Replacements in an antibody Fv against a glyoxalase family protein

A glutamate sits in a short loop between two strands of the target, a glyoxalase family protein from Myxococcota. The binder, an antibody Fv, is modelled against this loop and the strands beside it. All structures and binding outcomes here are computed, not measured.

Target sequence: MSKSKSVITWFEIPCADLDRAARFYEAMTGTKLRRMEFVGVPHAMLASSEDVDVGGALVADPNNAPSGKGTVVYLDARGELDAWLERAQRAGGTIALPKTSIGEIGEIAFVIDTEGNRVGLHTR

Starting design: VH: EVQLLQSGAELVRPGALVKLSCKASGFDDNHVQMHWVKQRPEQGLEWFGWIFQLLMLTIYDPKFQGKASITADTSSNTAYLQLSSLTSEDTAVYYCAGIKYGENYEAYWGQGTSVTVSS VL: DVLMTQTPLSLPVSLGDQASISCRSSQSLLRSDGENYLEWYLQKPGQSPKLLIYKASFRASGVPDRFSGSGSGTDFTLKISRVEAEDLGVYYCFQSKSDPYTFGGGTKLEIK

Folding the sequences together gives this model.
């Protein structure tokens, strides 16, 4: 019996304006993001449902600025990548890479969120 | 105007190595996935693999992974197909095709490069 | 590998006829996004292939509306409502769902 584990346990997407970022990700994903504060830092929880092993948050930390460079996090669109891209664009995001097939790995896209982060999207 | 210009015809001996080029011009970005396709005389099309420079990712048909090497040079917008240990079965026309995804697919094909393997 | 079977292998027509070409895949080409990853190409004599249809039913830019694609899963059809001389050549279906990507064997559209 093999265990399926991620190489990461948590991810964070920096934002300058948590409300603006939350509006974007709520629109794109079609979900509500629960707000919380951890050690004085505001968070909006992305994928922390009990059904996922790896969650993440939007984080308003002045020491971690949004960027279109660096590490790329790929969010799972669960077969709804076209809808996510349409809603992302309506919510003020930019399509940096349209839905692109990469073989059996699936489809990916890149968006620029309202904070300026380049975020990957993936579905199999 | 988008164009894919392939290198000229090759006449080579068995066992030799050849490197074919496909120069892309007129693209606004690096979102192009470059495919290589073989067509033997009077036969159908056979896909080899593709390269996607944005991700530095190359995918091959396993049957050709020891025969073919697909690379690219971002500074010149040129994709390459290197064929090794040539035999008469490698005599074919080799096409490059650039595919851009998006709301509408865009597909551009080079003119093909004829490779003849002759003893 | 996904086997792509085209029928017929040769399709003689008169100009103005309707033509219908079938492509069957050995595995479903449907992905979780609800799209079928099947393309149709035309290779005219002495020319490079040219994209006609992508995702089973969407016409590529510049392709006349007399070309239409349909089907889902494993069975796909390309129709030409009124064949013109410029439509003659070999038609290939192509799957881009599973590695390695594969072409069908081709269907030659030719004058009776």
């Amino acid at each position: 019996m093999s265990k399926s584990k991620s190489v990461i346990t948590w991810f964070e997407i920096p934002c300058a304006d948590l409300d603006r970022a939350a509006r974007f990700y709520e629109a794109m994903t079609g979900t509500k993001l629960r707000r919380m504060e951890f050690v004085g830092v505001p968070h909006a929880m992305l994928a922390s449902s009990e059904d996922v092993d790896v969650g993440g948050a939007l984080v308003a930390d002045p020491n971690n600025a949004p960027s279109g460079k660096g590490t790329v996090v790929y969010l799972d669109a669960r077969g709804e990548l076209d809808a996510w891209l349409e809603r992302a664009q309506r919510a003020g995001g930019t399509i940096a890479l349209p839905k692109t097939s990469i073989g059996e790995i699936g489809e990916i896209a890149f968006v620029i969120d309202t904070e300026g982060n380049r975020v990957g999207l993936h579905t199999r | 105007e988008v164009q894919l210009l392939q290198s000229g015809a090759e006449l080579v001996r068995p066992g030799a190595l050849v490197k074919l080029s496909c120069k892309a011009s007129g693209f606004d970005d690096n979102h192009v996935q470059m495919h290589w396709v073989k067509q033997r005389p009077e036969q159908g099309l056979e896909w080899f693999g593709w390269i996607f420079q944005l991700l530095m990712l190359t995918i091959y048909d396993p049957k050709f992974q020891g025969k073919a090497s697909i690379t690219a040079d971002t500074s010149s917008n040129t994709a390459y197909l290197q064929l090794s240990s040539l035999t008469s079965e490698d005599t074919a026309v080799y096409y490059c095709a650039g595919i851009k995804y998006g709301e509408n697919y865009e597909a551009y094909w080079g003119q093909g490069t004829s490779v003849t393997v002759s003893s | 590998d996904v086997l792509m079977t085209q029928t017929p292998l040769s399709l003689p027509v008169s100009l103005g006829d309707q033509a219908s070409i079938s492509c069957r895949s050995s595995q479903s080409l449907l992905r979780s996004d609800g799209e079928n990853y099947l393309e149709w190409y035309l290779q005219k004599p002495g020319q490079s292939p040219k994209l006609l249809i992508y995702k089973a039913s969407f016409r590529a830019s510049g392709v006349p509306d007399r070309f239409s694609g349909s089907g889902s899963g494993t069975d796909f059809t390309l129709k030409i409502s009124r064949v013109e001389a410029e439509d003659l050549g070999v038609y290939y279906c192509f799957q881009s769902k599973s590695d390695p990507y594969t072409f069908g064997g081709g269907t030659k559209l030719e004058i009776k």

Numbering is sequential along each chain. Binder residues are marked heavy or light; all others are the target's. The glutamate is E104, and the starting design is the first running best.

Should light S32→E with light D99→L be considered a gain-of-binding variant? No, it is predicted to lose a great deal of binding. In the starting design, light S32 hydrogen-bonds to the backbone of R124, and light D99 to the backbone of E104, lying against that residue despite their shared negative charge. The variant has no reliable pose, so its contacts cannot explain the loss.

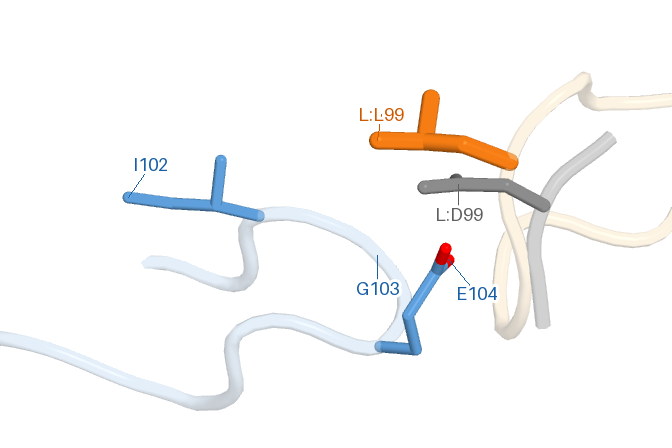
Light D99→L near target G103 and E104, with the old side chain gray, the new one orange and target residues blue. The close-ups each come from a single predicted structure, whose polar contacts are dashed; some don't hold up in repeat predictions, and the text doesn't count them.

Is the version with light S96→V and light D99→F a better binder than the running best? No, it is predicted to be far poorer. Light S96 only grazes S101, and again the variant cannot be placed with confidence. Both steps put a hydrophobic residue at light 99, which may suit the polar surroundings of E104 poorly.

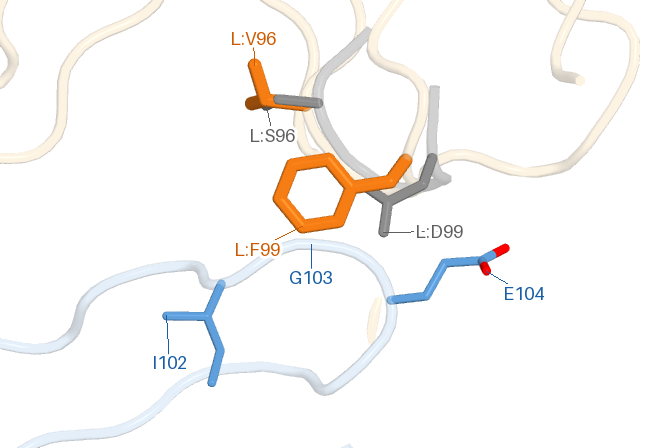
Light S96→V and D99→F, laid onto the earlier pose near target G103 and E104.

Is binding preserved with heavy F52→H and heavy L55→H? No, predicted binding is sharply reduced. In CDR-H2, heavy F52 rests on L97 and T100, and heavy L55 on I108 and F110. No dependable pose emerges, but polar histidines are plausibly a poor match for this largely hydrophobic patch.

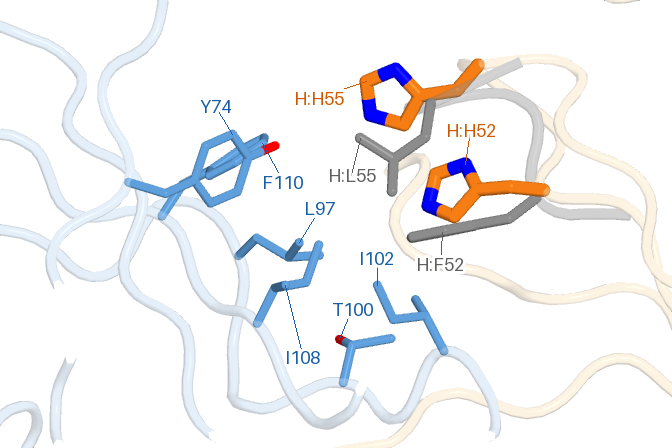
Heavy F52→H and L55→H, laid onto the earlier pose near target L97, T100, I108 and F110.

Does light S32→D with light Y101→L do anything to binding? Not really, the prediction is about neutral. Light D32 touches R124 without the serine's hydrogen bond, and light L101 merely brushes G103, to which the tyrosine was hydrogen-bonded. A new backbone hydrogen bond between light K97 and E104 may compensate. Neither replacement is kept.

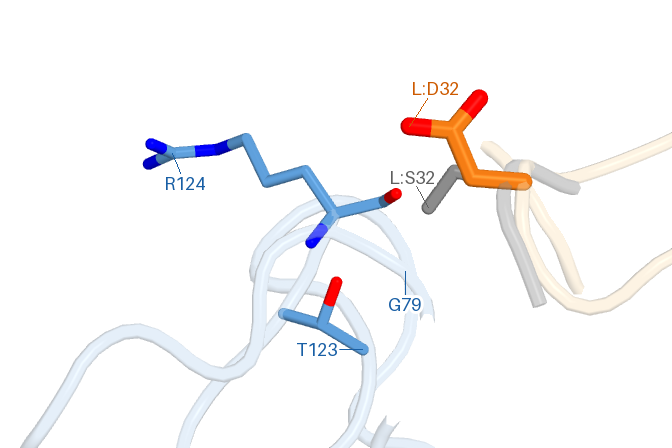
Light S32→D near target T123 and R124.

Does heavy M56→S with heavy G102→Q count as a gain-of-binding variant? Yes, the predicted gain is large, and both replacements enter the running best. Heavy 56 has no lasting target contact before or after. Heavy G102, in CDR-H3, hardly reaches P98 and K99, whereas glutamine lies against P98 and hydrogen-bonds to T100. Backbone hydrogen bonds also form between heavy Y101 and S101, and between light K97 and E104. The glutamine is the likelier contributor, though it is not tested alone.

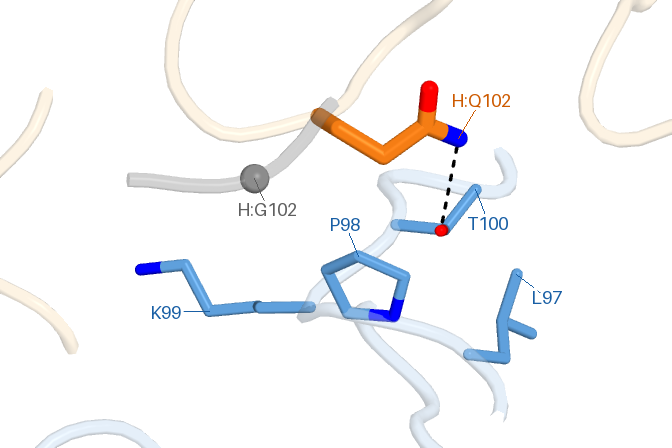
Heavy G102→Q near target P98, K99 and T100.

Do heavy E103→D and light D99→N make a better binder than the running best? No, a much poorer one is predicted. Heavy E103 skims K99, while the aspartate ends up near the negative D82, where repulsion is possible. Light D99, now hydrogen-bonded to E104 through its own backbone, gives way to an asparagine that scarcely meets E104. Removing that like-charge pair brings no evident reward.

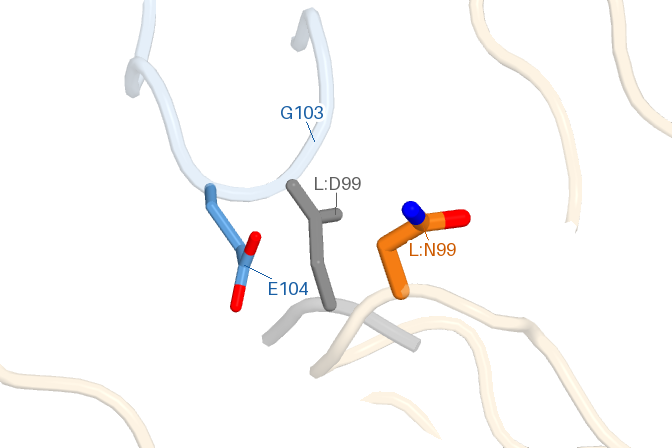
Light D99→N near target G103 and E104.

Does binding survive heavy L55→I with light D33→S? Yes, it is preserved and improved in the prediction, and this pair joins the running best. Heavy I55 keeps the leucine's contacts with I108 and F110 and adds I102, suggesting a closer hydrophobic fit. Light S33 gives up the aspartate's salt bridge with K99, but also its uneasy proximity to the negative E107. Light R31 loses its salt bridge with E107 and gains a hydrogen bond to the G106 backbone. Either replacement could supply the benefit.

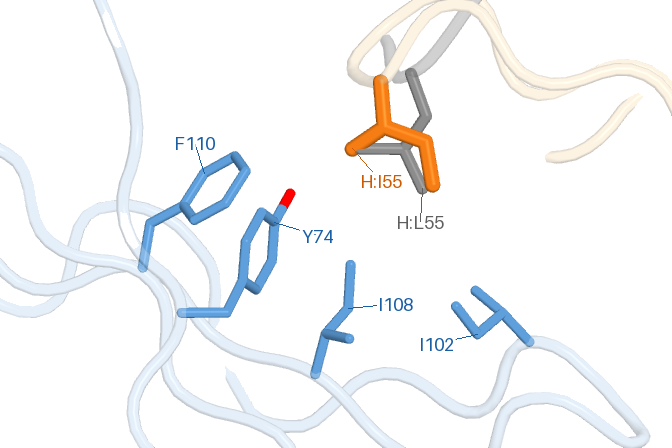
Heavy L55→I near target I102, I108 and F110.

Do heavy L54→R and light S96→R affect binding at all? Yes, they are predicted to weaken it greatly. Heavy R54 retains the leucine's contacts with L97 and F110 and hydrogen-bonds to the A96 backbone, but brings a positive charge close to R118. Light R96 bonds to S101, which the serine only grazed, while light R31 loses its bonds to S101 and G106. Repulsion and competition for S101 may outweigh the new bonds.

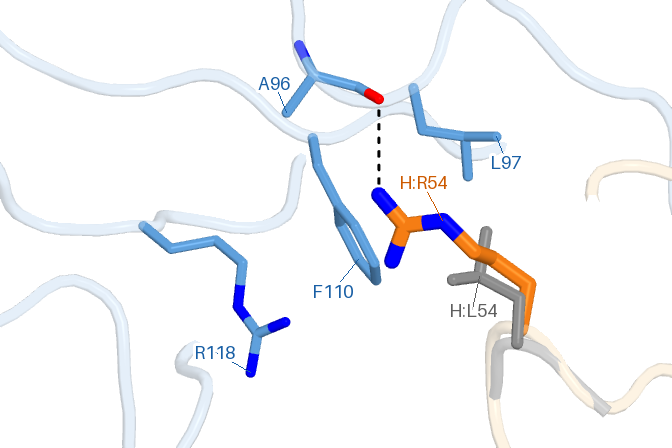
Heavy L54→R near target A96, L97, F110 and R118.

Should heavy F52→M with light E35→D be considered a gain in binding? No, predicted binding is about unchanged, and the running best stays. Heavy F52 by now covers T100 and I102, whereas methionine just brushes T100. The shorter light D35 loses the glutamate's salt bridge with K99 and remains near E107. The contacts do not explain why these losses cost so little.

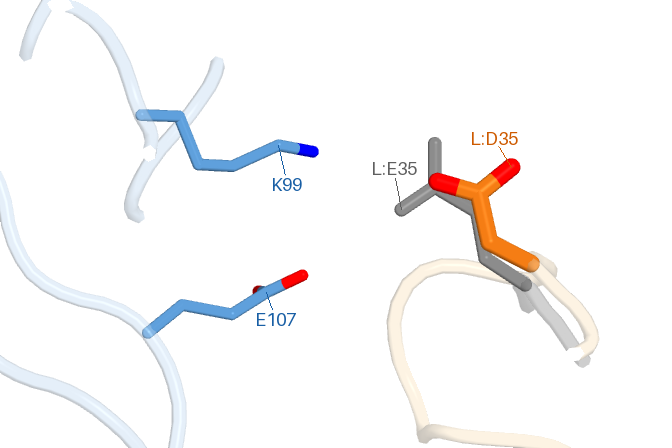
Light E35→D near target K99 and E107.

Is the variant with heavy L54→M and light D99→I better than the running best? No, it is expected to bind far more poorly. Heavy M54 meets L97 and F110 as leucine does, but its neighbour heavy I55 loses I108 and F110. Light I99 lacks the aspartate's hydrogen bond and close contact with E104, and light R31 lets go of S101. Disruption on either chain could be responsible.

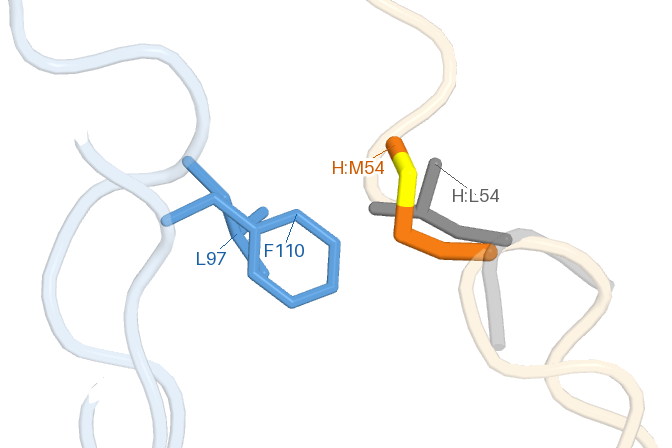
Heavy L54→M near target L97 and F110.

Is binding preserved with heavy Y101→L and light D99→K? No, it is reduced in the prediction. Heavy L101 keeps both the tyrosine's contact and its backbone hydrogen bond with S101. Light K99 keeps the backbone bond to E104 but no longer lies against it, and forms no salt bridge despite the opposite charge. Light R31 also loses its bonds to S101 and G106, which may contribute.

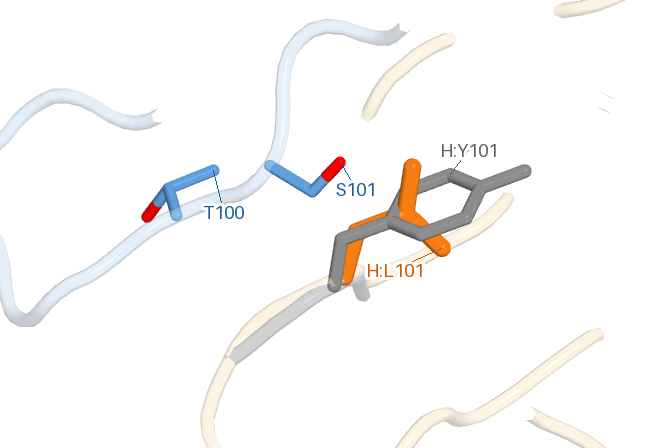
Heavy Y101→L near target T100 and S101.

Does light S33→D with light S96→D change binding at all? Yes, the pair is predicted to weaken it. Light 33 goes from no stable contact to a negative charge near E107, without recovering its earlier salt bridge with K99. Light D96 loses the serine's faint contacts with S101 and G103. Extra negative charge may be unwelcome beside this acidic stretch.

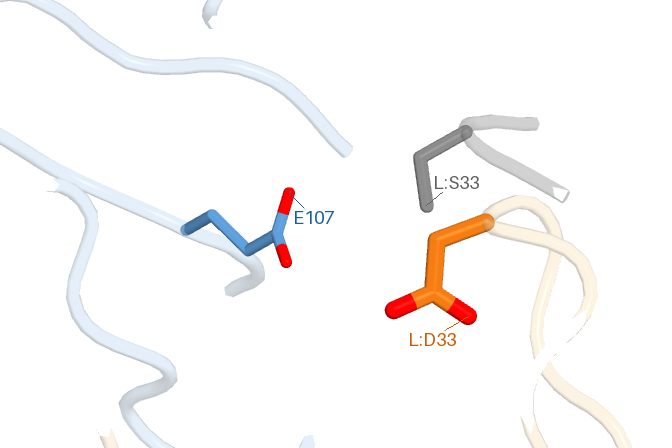
Light S33→D near target E107.

Would light R31→D with light Y37→W qualify as a gain-of-binding variant? No, it is predicted to lose binding. Light R31 hydrogen-bonds to S101 and the backbones of G103 and G106; the short aspartate, with no donor in its side chain, holds none of them. Light W37 still touches S101 but lacks the tyrosine's hydrogen bond to E107. Losing this polar network probably explains the decline.

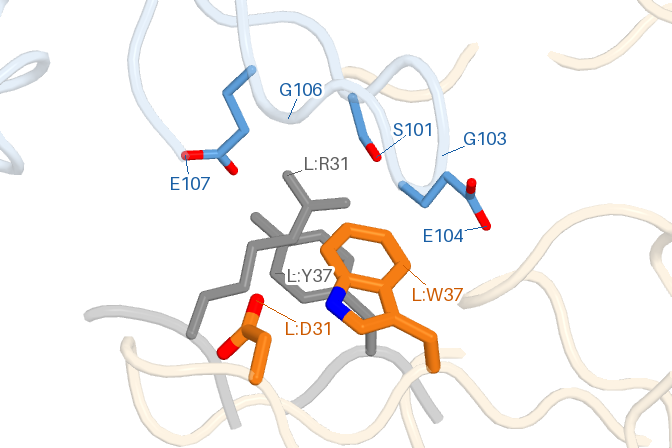
Light R31→D and Y37→W near target S101, G103, G106 and E107.

Do heavy H31→N and heavy Y101→G improve on the running best? No, they are predicted to give a poorer binder. Heavy N31 touches L97 as the histidine does. Heavy G101 loses both the contact and the backbone hydrogen bond with S101, and neighbouring heavy Q102 no longer rests on T100. Glycine may leave CDR-H3 too flexible to stay against the strand.

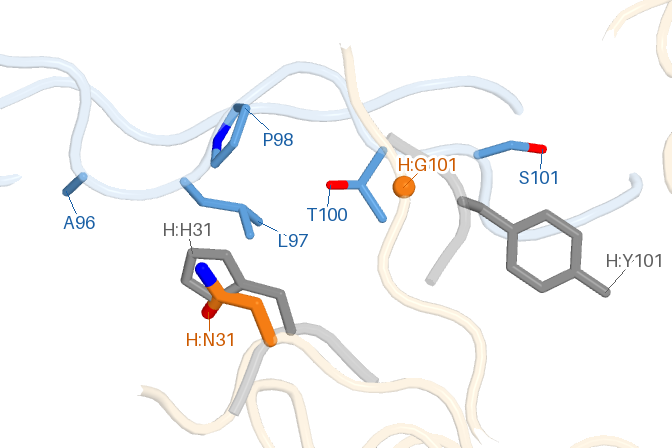
Heavy H31→N and Y101→G near target L97, T100 and S101.

The overall best carries heavy L55→I, M56→S and G102→Q, plus light D33→S. Its predicted binding is far better than the starting design's, with moderate confidence in the modelled interface.

Final design: VH: EVQLLQSGAELVRPGALVKLSCKASGFDDNHVQMHWVKQRPEQGLEWFGWIFQLISLTIYDPKFQGKASITADTSSNTAYLQLSSLTSEDTAVYYCAGIKYQENYEAYWGQGTSVTVSS VL: DVLMTQTPLSLPVSLGDQASISCRSSQSLLRSSGENYLEWYLQKPGQSPKLLIYKASFRASGVPDRFSGSGSGTDFTLKISRVEAEDLGVYYCFQSKSDPYTFGGGTKLEIK

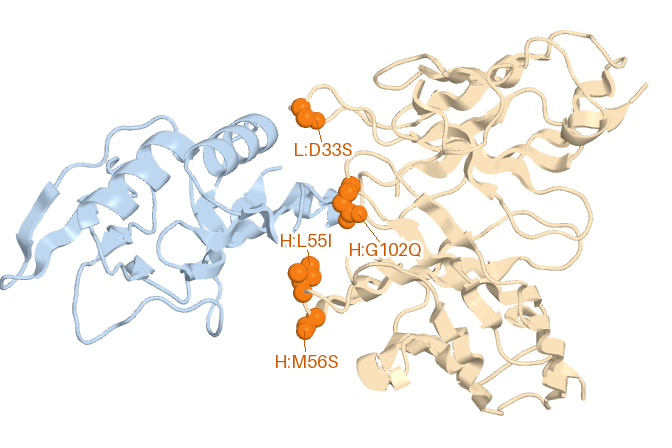
The whole final complex, with the target pale blue, the binder pale orange and side chains that differ from the start as orange spheres.

Because replacements come in pairs, the lessons for single positions are inferences. Against L97, I102, I108 and F110, the predictions favor hydrophobic side chains: leucine at heavy 54, isoleucine at heavy 55, and phenylalanine or possibly methionine at heavy 52. Along P98 to S101, they favor glutamine at heavy 102 and tyrosine at heavy 101, whose backbone pairs with the strand. Around the acidic loop, they favor hydrogen bonds from arginine at light 31 and tyrosine at light 37, with small, uncharged serines at light 33 and 96. Aspartate is best retained at light 99 despite its charge, since every variant replacing it is predicted to bind worse.

The predictions argue against histidines at heavy 52 and 55, positive charge near R118, glycine at heavy 101, and added negative charge near E107.